Mutations in a minibinder directed at a DSBA-like thioredoxin domain-containing protein

Target, an Actinomycetes protein or one domain of it: MTTAHVEITFDVGCTWSYLAYTRFQRAAARFRAGGGTLDVAFRPFQLDPDASPHGEPKREVHRRHFGADFDHEAAMDEMSALGADLGLVFGHDAVWADSFEAHRLVAAASAQGRGEAMVERLFRAHHGEGLNIGDEAVLRRLAREAGVEWSTGGADELRAELARVRADGSRGVPVFAFSGSRVPLVGDQSEAALDTALRSAARADASA

Starting binder, 73 residues: MKKEELFELVLKLIEMADKDKPTEEYNKFFKELKKILKKMDLSPSEYLYILQSVRFGSGSYESIYKIVEKYEE

The site comprised a largely hydrophobic surface formed by target W16, F66, F70 and A75, bordered by acidic D69 and E78, and a loop around target R171. The binder met the hydrophobic surface with helix 3, D69 with lysines from helix 2, and R171 with the loop following helix 3. All structures and binding outcomes described here are computational predictions, and none was measured experimentally. Each variant was made from the current lead, initially the starting binder, and compared with it.

The variant carrying S45N and L48M was disfavored by the calculation. Binder S45 had touched target W16 and hydrogen-bonded to E78 through both backbone and side chain. Asparagine kept the backbone bond but left W16 for M79. Methionine at 48 retained target F66 and F70 and exchanged A75 for M76. Binder L51 and R55 also lost aromatic contacts, suggesting a looser fit for helix 3.

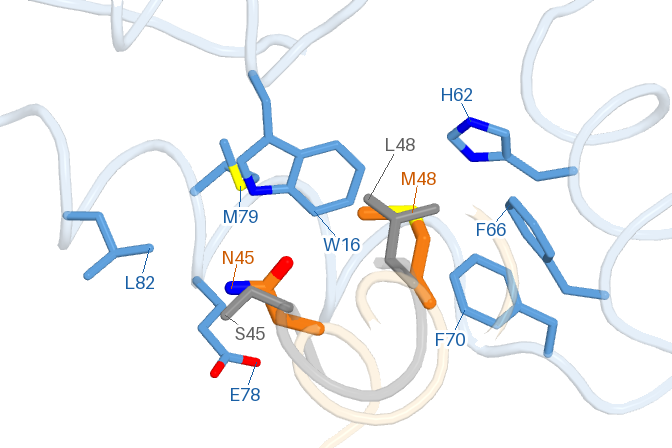
L48M and S45N near target W16, F66, F70 and E78, with old side chains in gray, new ones in orange and target residues in blue. In every panel, a dashed line is a polar contact in that particular model; a bond that most other predictions lack is treated as absent in the text.

L48V with G57A was strongly disfavored. Binder L48 had spanned target F66, F70 and A75, whereas the shorter valine reached only F70, probably leaving hydrophobic space unfilled. Position 57 remained at the fringe of the interface near target R171.

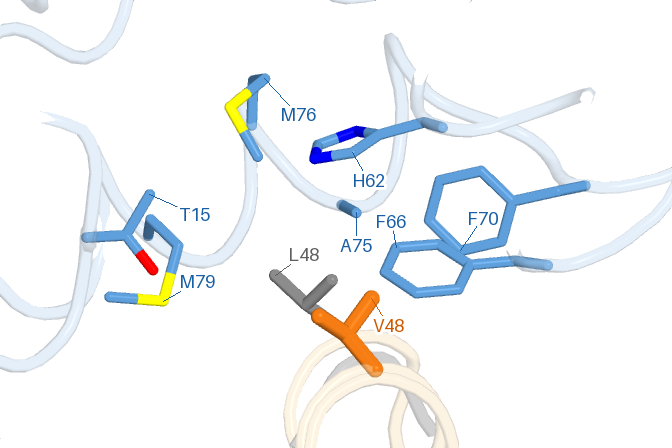
L48V with target H62, F66, F70, A75 and M76.

P44A with S45A was neither favored nor disfavored. Binder A44 still touched target A74 and A75, though not E78, and binder A45 lay against W16 and E78 without the serine's hydrogen bonds. Those bonds apparently contributed little, or their loss was offset. The starting binder remained the lead.

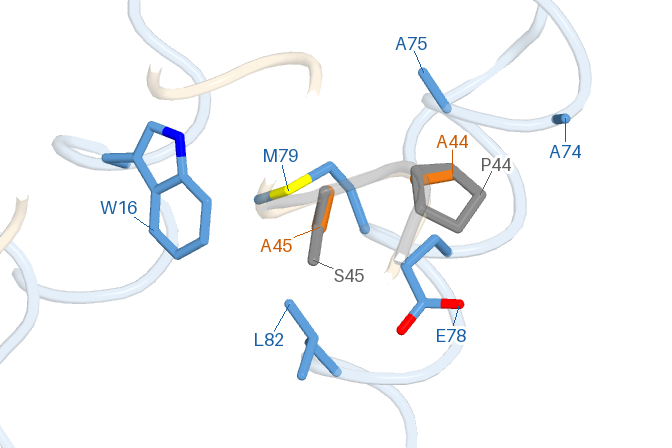
P44A and S45A beside target W16, A74, A75 and E78.

The calculation favored D18K with S58N, and this variant became the current lead. Binder S58 had made only a backbone hydrogen bond with target R171. The longer asparagine touched target F45 and G172 and hydrogen-bonded to S170 and the V173 backbone, an arrangement well suited to an amide. Binder K18 merely grazed target S170, and binder Y61 lost its hold on R171. The contacts pointed toward N58, although the mutations were not separated.

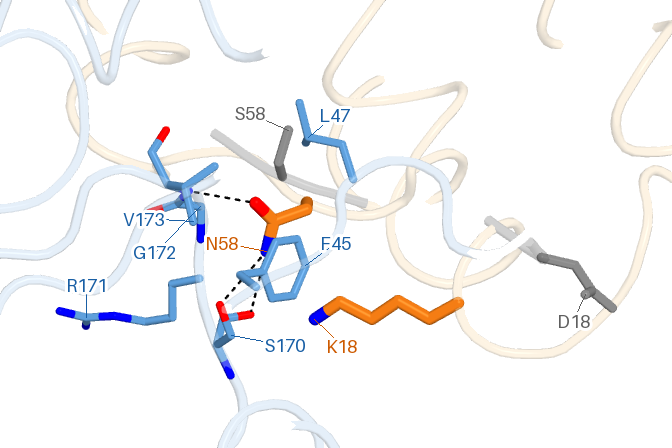
S58N and D18K near target F45, S170, R171, G172 and V173.

K2T, L48Y and S60D together were favored, and all were carried forward. Tyrosine at 48 kept the leucine's contacts with target F66, F70 and A75, added W16, H62 and M76, and hydrogen-bonded to H62. Its ring plausibly filled the pocket better while presenting a hydroxyl to the histidine. Binder D60 gave up the serine's backbone bond with target R171 and lay against V186 and G187. Position 2 had no stable target contact in either form.

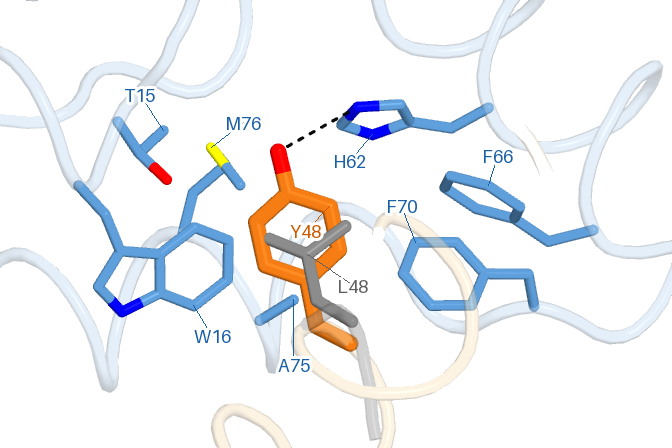
L48Y among target W16, H62, F66, F70, A75 and M76.

Combining F56D with D60V was strongly disfavored. Binder F56 had nestled among target L47, D48, H65, F66 and W96, and aspartate made only glancing contacts. A small charged group was probably a poor substitute for a ring in this largely nonpolar recess, particularly near acidic D48. Valine at 60 shifted from target V186 and G187 to G187 and D188.

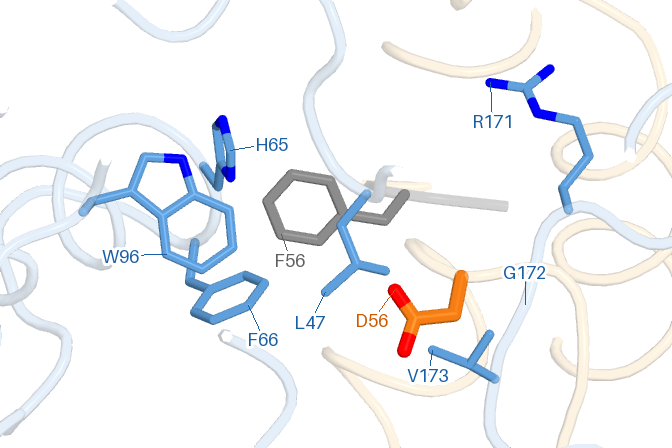
F56D near target L47, H65, F66 and W96.

S43H with G59Y was disfavored. Histidine at 43 touched target E78 but lacked the serine's hydrogen bond to it. Tyrosine at 59 lost the glycine's backbone bond with target R171 and only brushed G172 and V186. The binder loop may have needed glycine's conformational freedom to pair with the target backbone.

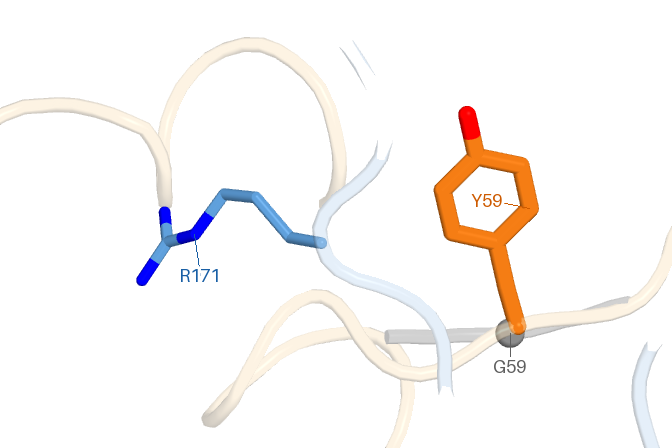
G59Y beside target R171.

The calculation strongly disfavored Y48N with Y61F. No reliable bound arrangement emerged, so the new contacts could not be assessed. Binder Y61 had been only marginally in contact with target R171, whereas Y48 had occupied the pocket between H62, F66 and F70. Replacing that ring with a short polar amide seemed the likelier cause.

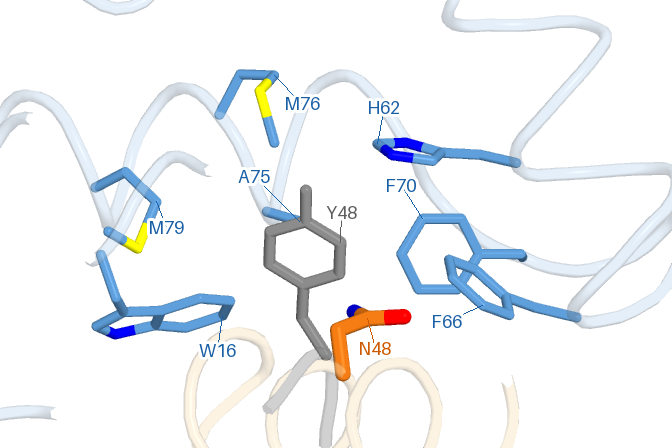
Y48N, with the variant laid onto the lead's pose, among target H62, F66, F70 and M76.

A variant with F56W, N58H and S63P was disfavored. Tryptophan at 56 retained target F66 and W96 but lost L47, D48 and H65, suggesting that the larger ring fitted less well. Histidine at 58 kept target L47 and G172 and added F45, but lacked the asparagine's bond to the V173 backbone. Proline at 63 lost a faint contact with target D188.

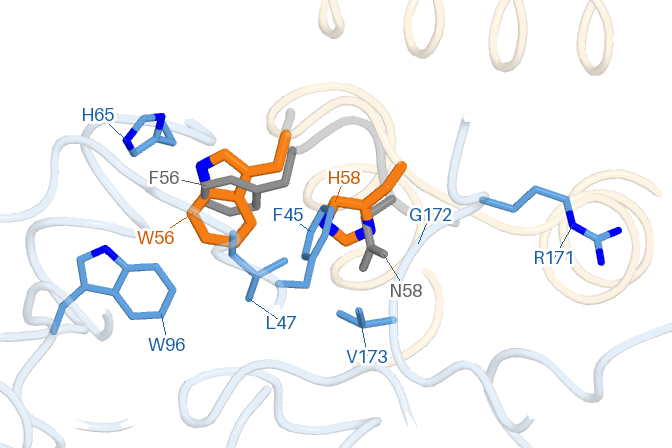
F56W and N58H near target F45, L47, H65, W96 and V173.

Y47K, Y49F and L51I were strongly disfavored as a set. Binder Y47 and L51 had both covered target F70. Lysine at 47 made no lasting contact, and isoleucine at 51 reached only F66, while phenylalanine at 49 stayed against W16 as tyrosine had. The salt bridge from binder K38 to target D69 also disappeared. Uncovering F70 and weakening the neighboring ion pairing could account for the result.

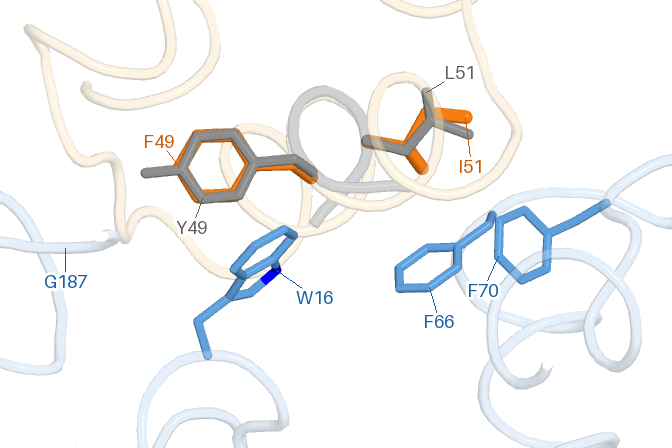
L51I and Y49F with target W16, F66 and F70.

Y48V with N58R was also strongly disfavored, and the complex could not be modelled with confidence. The mutations removed both the tyrosine bonded to target H62 and the asparagine bonded to V173. Valine had already appeared too short at 48, and arginine may have been too bulky or too positive beside target R171, but neither explanation could be checked against contacts.

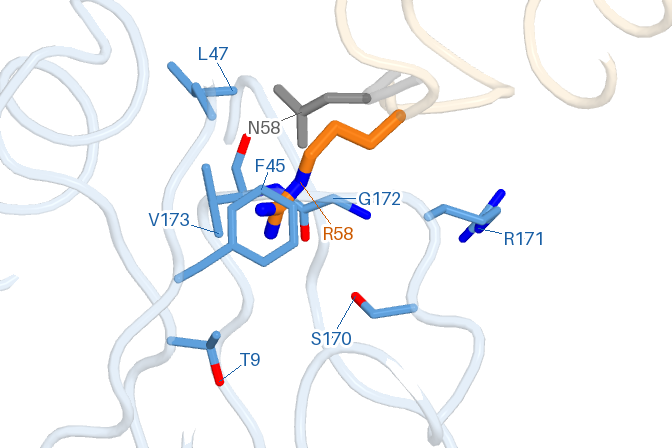
N58R, with the variant laid onto the lead's pose, near target F45, L47, R171 and V173.

For K34S, Y48H and Q52I, the calculation was strongly unfavorable. Histidine at 48 preserved a hydrogen bond to target H62 and touched F70 and A75, but lost W16, F66 and M76. Serine at 34 lost the lysine's bond to the target F66 backbone, and position 52 moved from target W16 to F66. The bond to H62 was thus insufficient to sustain this variant, perhaps because the smaller, more polar ring buried less surface.

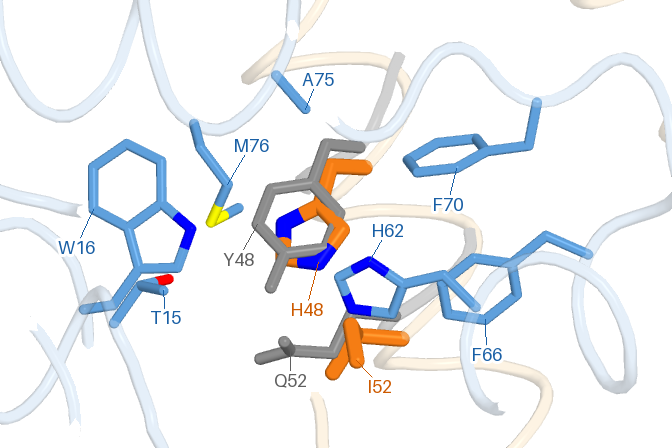
Y48H and Q52I among target W16, H62, F66, F70 and M76.

P44A with Y49K was favored and became the current lead. Alanine at 44 kept the proline's contacts with target A74 and E78 and added a backbone hydrogen bond to E78, using an amide hydrogen that proline lacks. Lysine at 49 still lay against target W16, presumably through its aliphatic stem. Binder S45 lost its side-chain bond to E78, while binder D60 left target V186 and bonded to the D188 backbone. P44A had earlier been part of a neutral pair, so the gain could not be assigned to it alone.

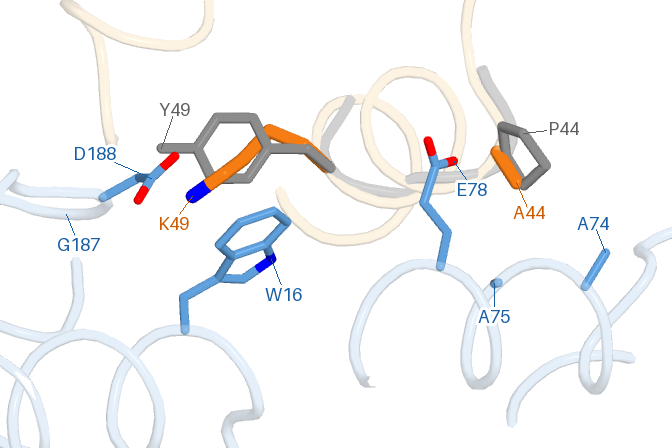
P44A and Y49K near target W16, A74, E78 and D188.

The pair Y47F and Y48I was strongly disfavored. Phenylalanine at 47 maintained the contact with target F70. Isoleucine at 48 also touched only F70, whereas tyrosine had additionally reached target T15, H62, F66, A75, M76 and M79 in this lead. As with valine, a beta-branched side chain appeared unable to extend into the pocket.

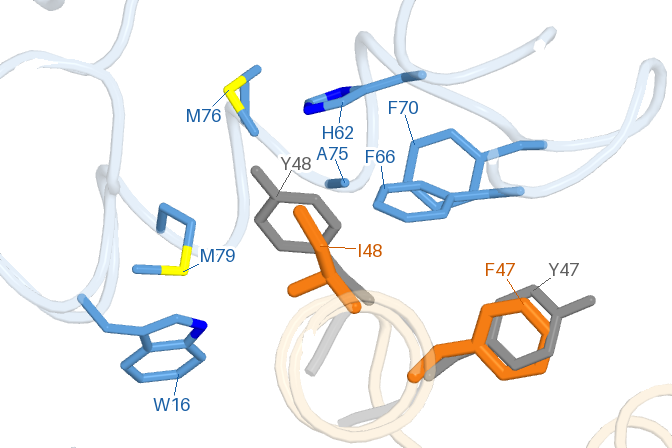
Y48I and Y47F with target H62, F66, F70, A75 and M79.

Restoring the starting residues through K18D, Y48L and K49Y was strongly disfavored. Leucine at 48 touched target H62, F66, F70 and A75 but lost T15, M76, M79 and the hydrogen bond. Aspartate at 18 lost the lysine's contact with target R171, while tyrosine at 49 kept W16. Binder F56 and N58 both withdrew from target L47. New salt bridges from binder K19 to target D48 and D50 did not compensate, consistent with pocket filling mattering more than peripheral charges.

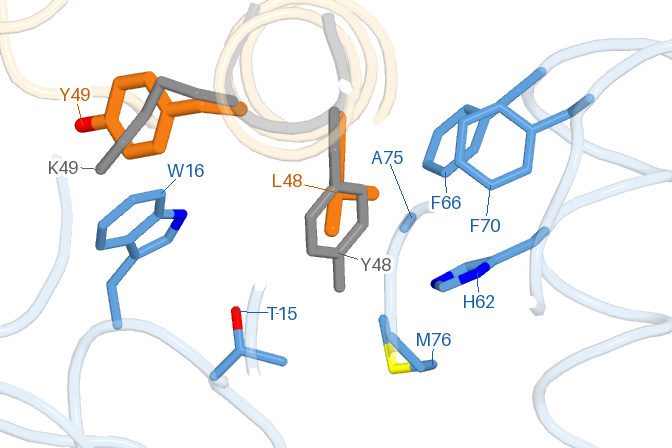
Y48L and K49Y among target T15, W16, H62, F66 and M76.

The calculation disfavored K34L with N58H. Leucine at 34 scarcely reached target F66 and could form neither the lysine's hydrogen bond to that backbone nor its salt bridge with D69. Histidine at 58 retained only target L47 and again failed to bond to V173. Both mutations removed polar anchors, and either could have contributed.

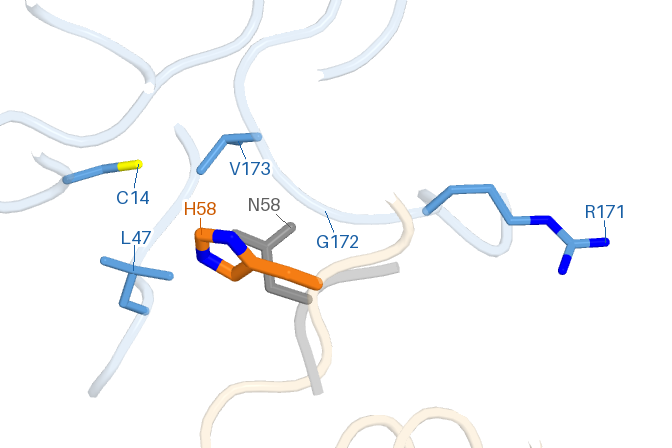
N58H near target L47, R171, G172 and V173.

The best design overall carried K2T, D18K, P44A, L48Y, Y49K, S58N and S60D. It was strongly favored over the starting binder, and its interface was predicted with confidence.

Final binder: MTKEELFELVLKLIEMAKKDKPTEEYNKFFKELKKILKKMDLSASEYYKILQSVRFGNGDYESIYKIVEKYEE

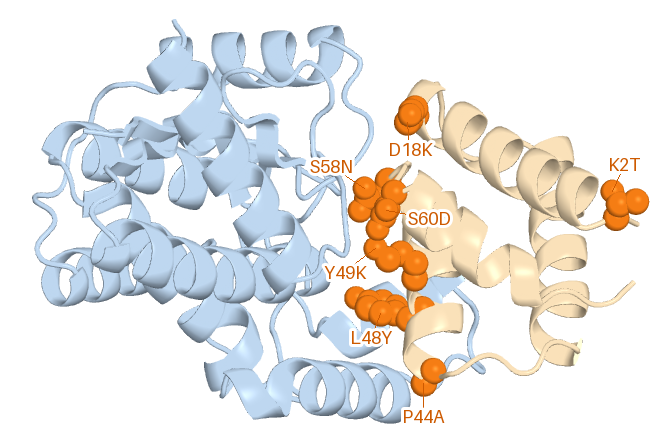
The final complex, with the target in pale blue, the binder in pale orange and side chains that differ from the start as orange spheres.

For this target, the predictions favored a hydrophobic core built around tyrosine at binder position 48, filling the pocket lined by target F66, F70, A75 and M76 and hydrogen-bonding to H62. Around it they favored an aromatic residue at 47 and leucine at 51 over target F70, and phenylalanine at 56 among target L47, H65, F66 and W96. Binder R55 lay alongside, bonded to the target H65 backbone.

At the edges, the favored designs had binder N58 and G59 bonding to the backbone of target V173 and R171, and binder K34 and K38 pairing with target D69. Serine at 43 and small residues at 44 and 45 suited target E78, while position 49 accommodated lysine or tyrosine against W16.

The predictions argued against shorter or beta-branched residues at 48, aspartate or tryptophan at 56, histidine or arginine at 58, a bulky residue at 59, and removal of the lysine at 34. Because every variant combined mutations, these preferences remained inferences, best supported at position 48, where many substitutions gave a consistent picture.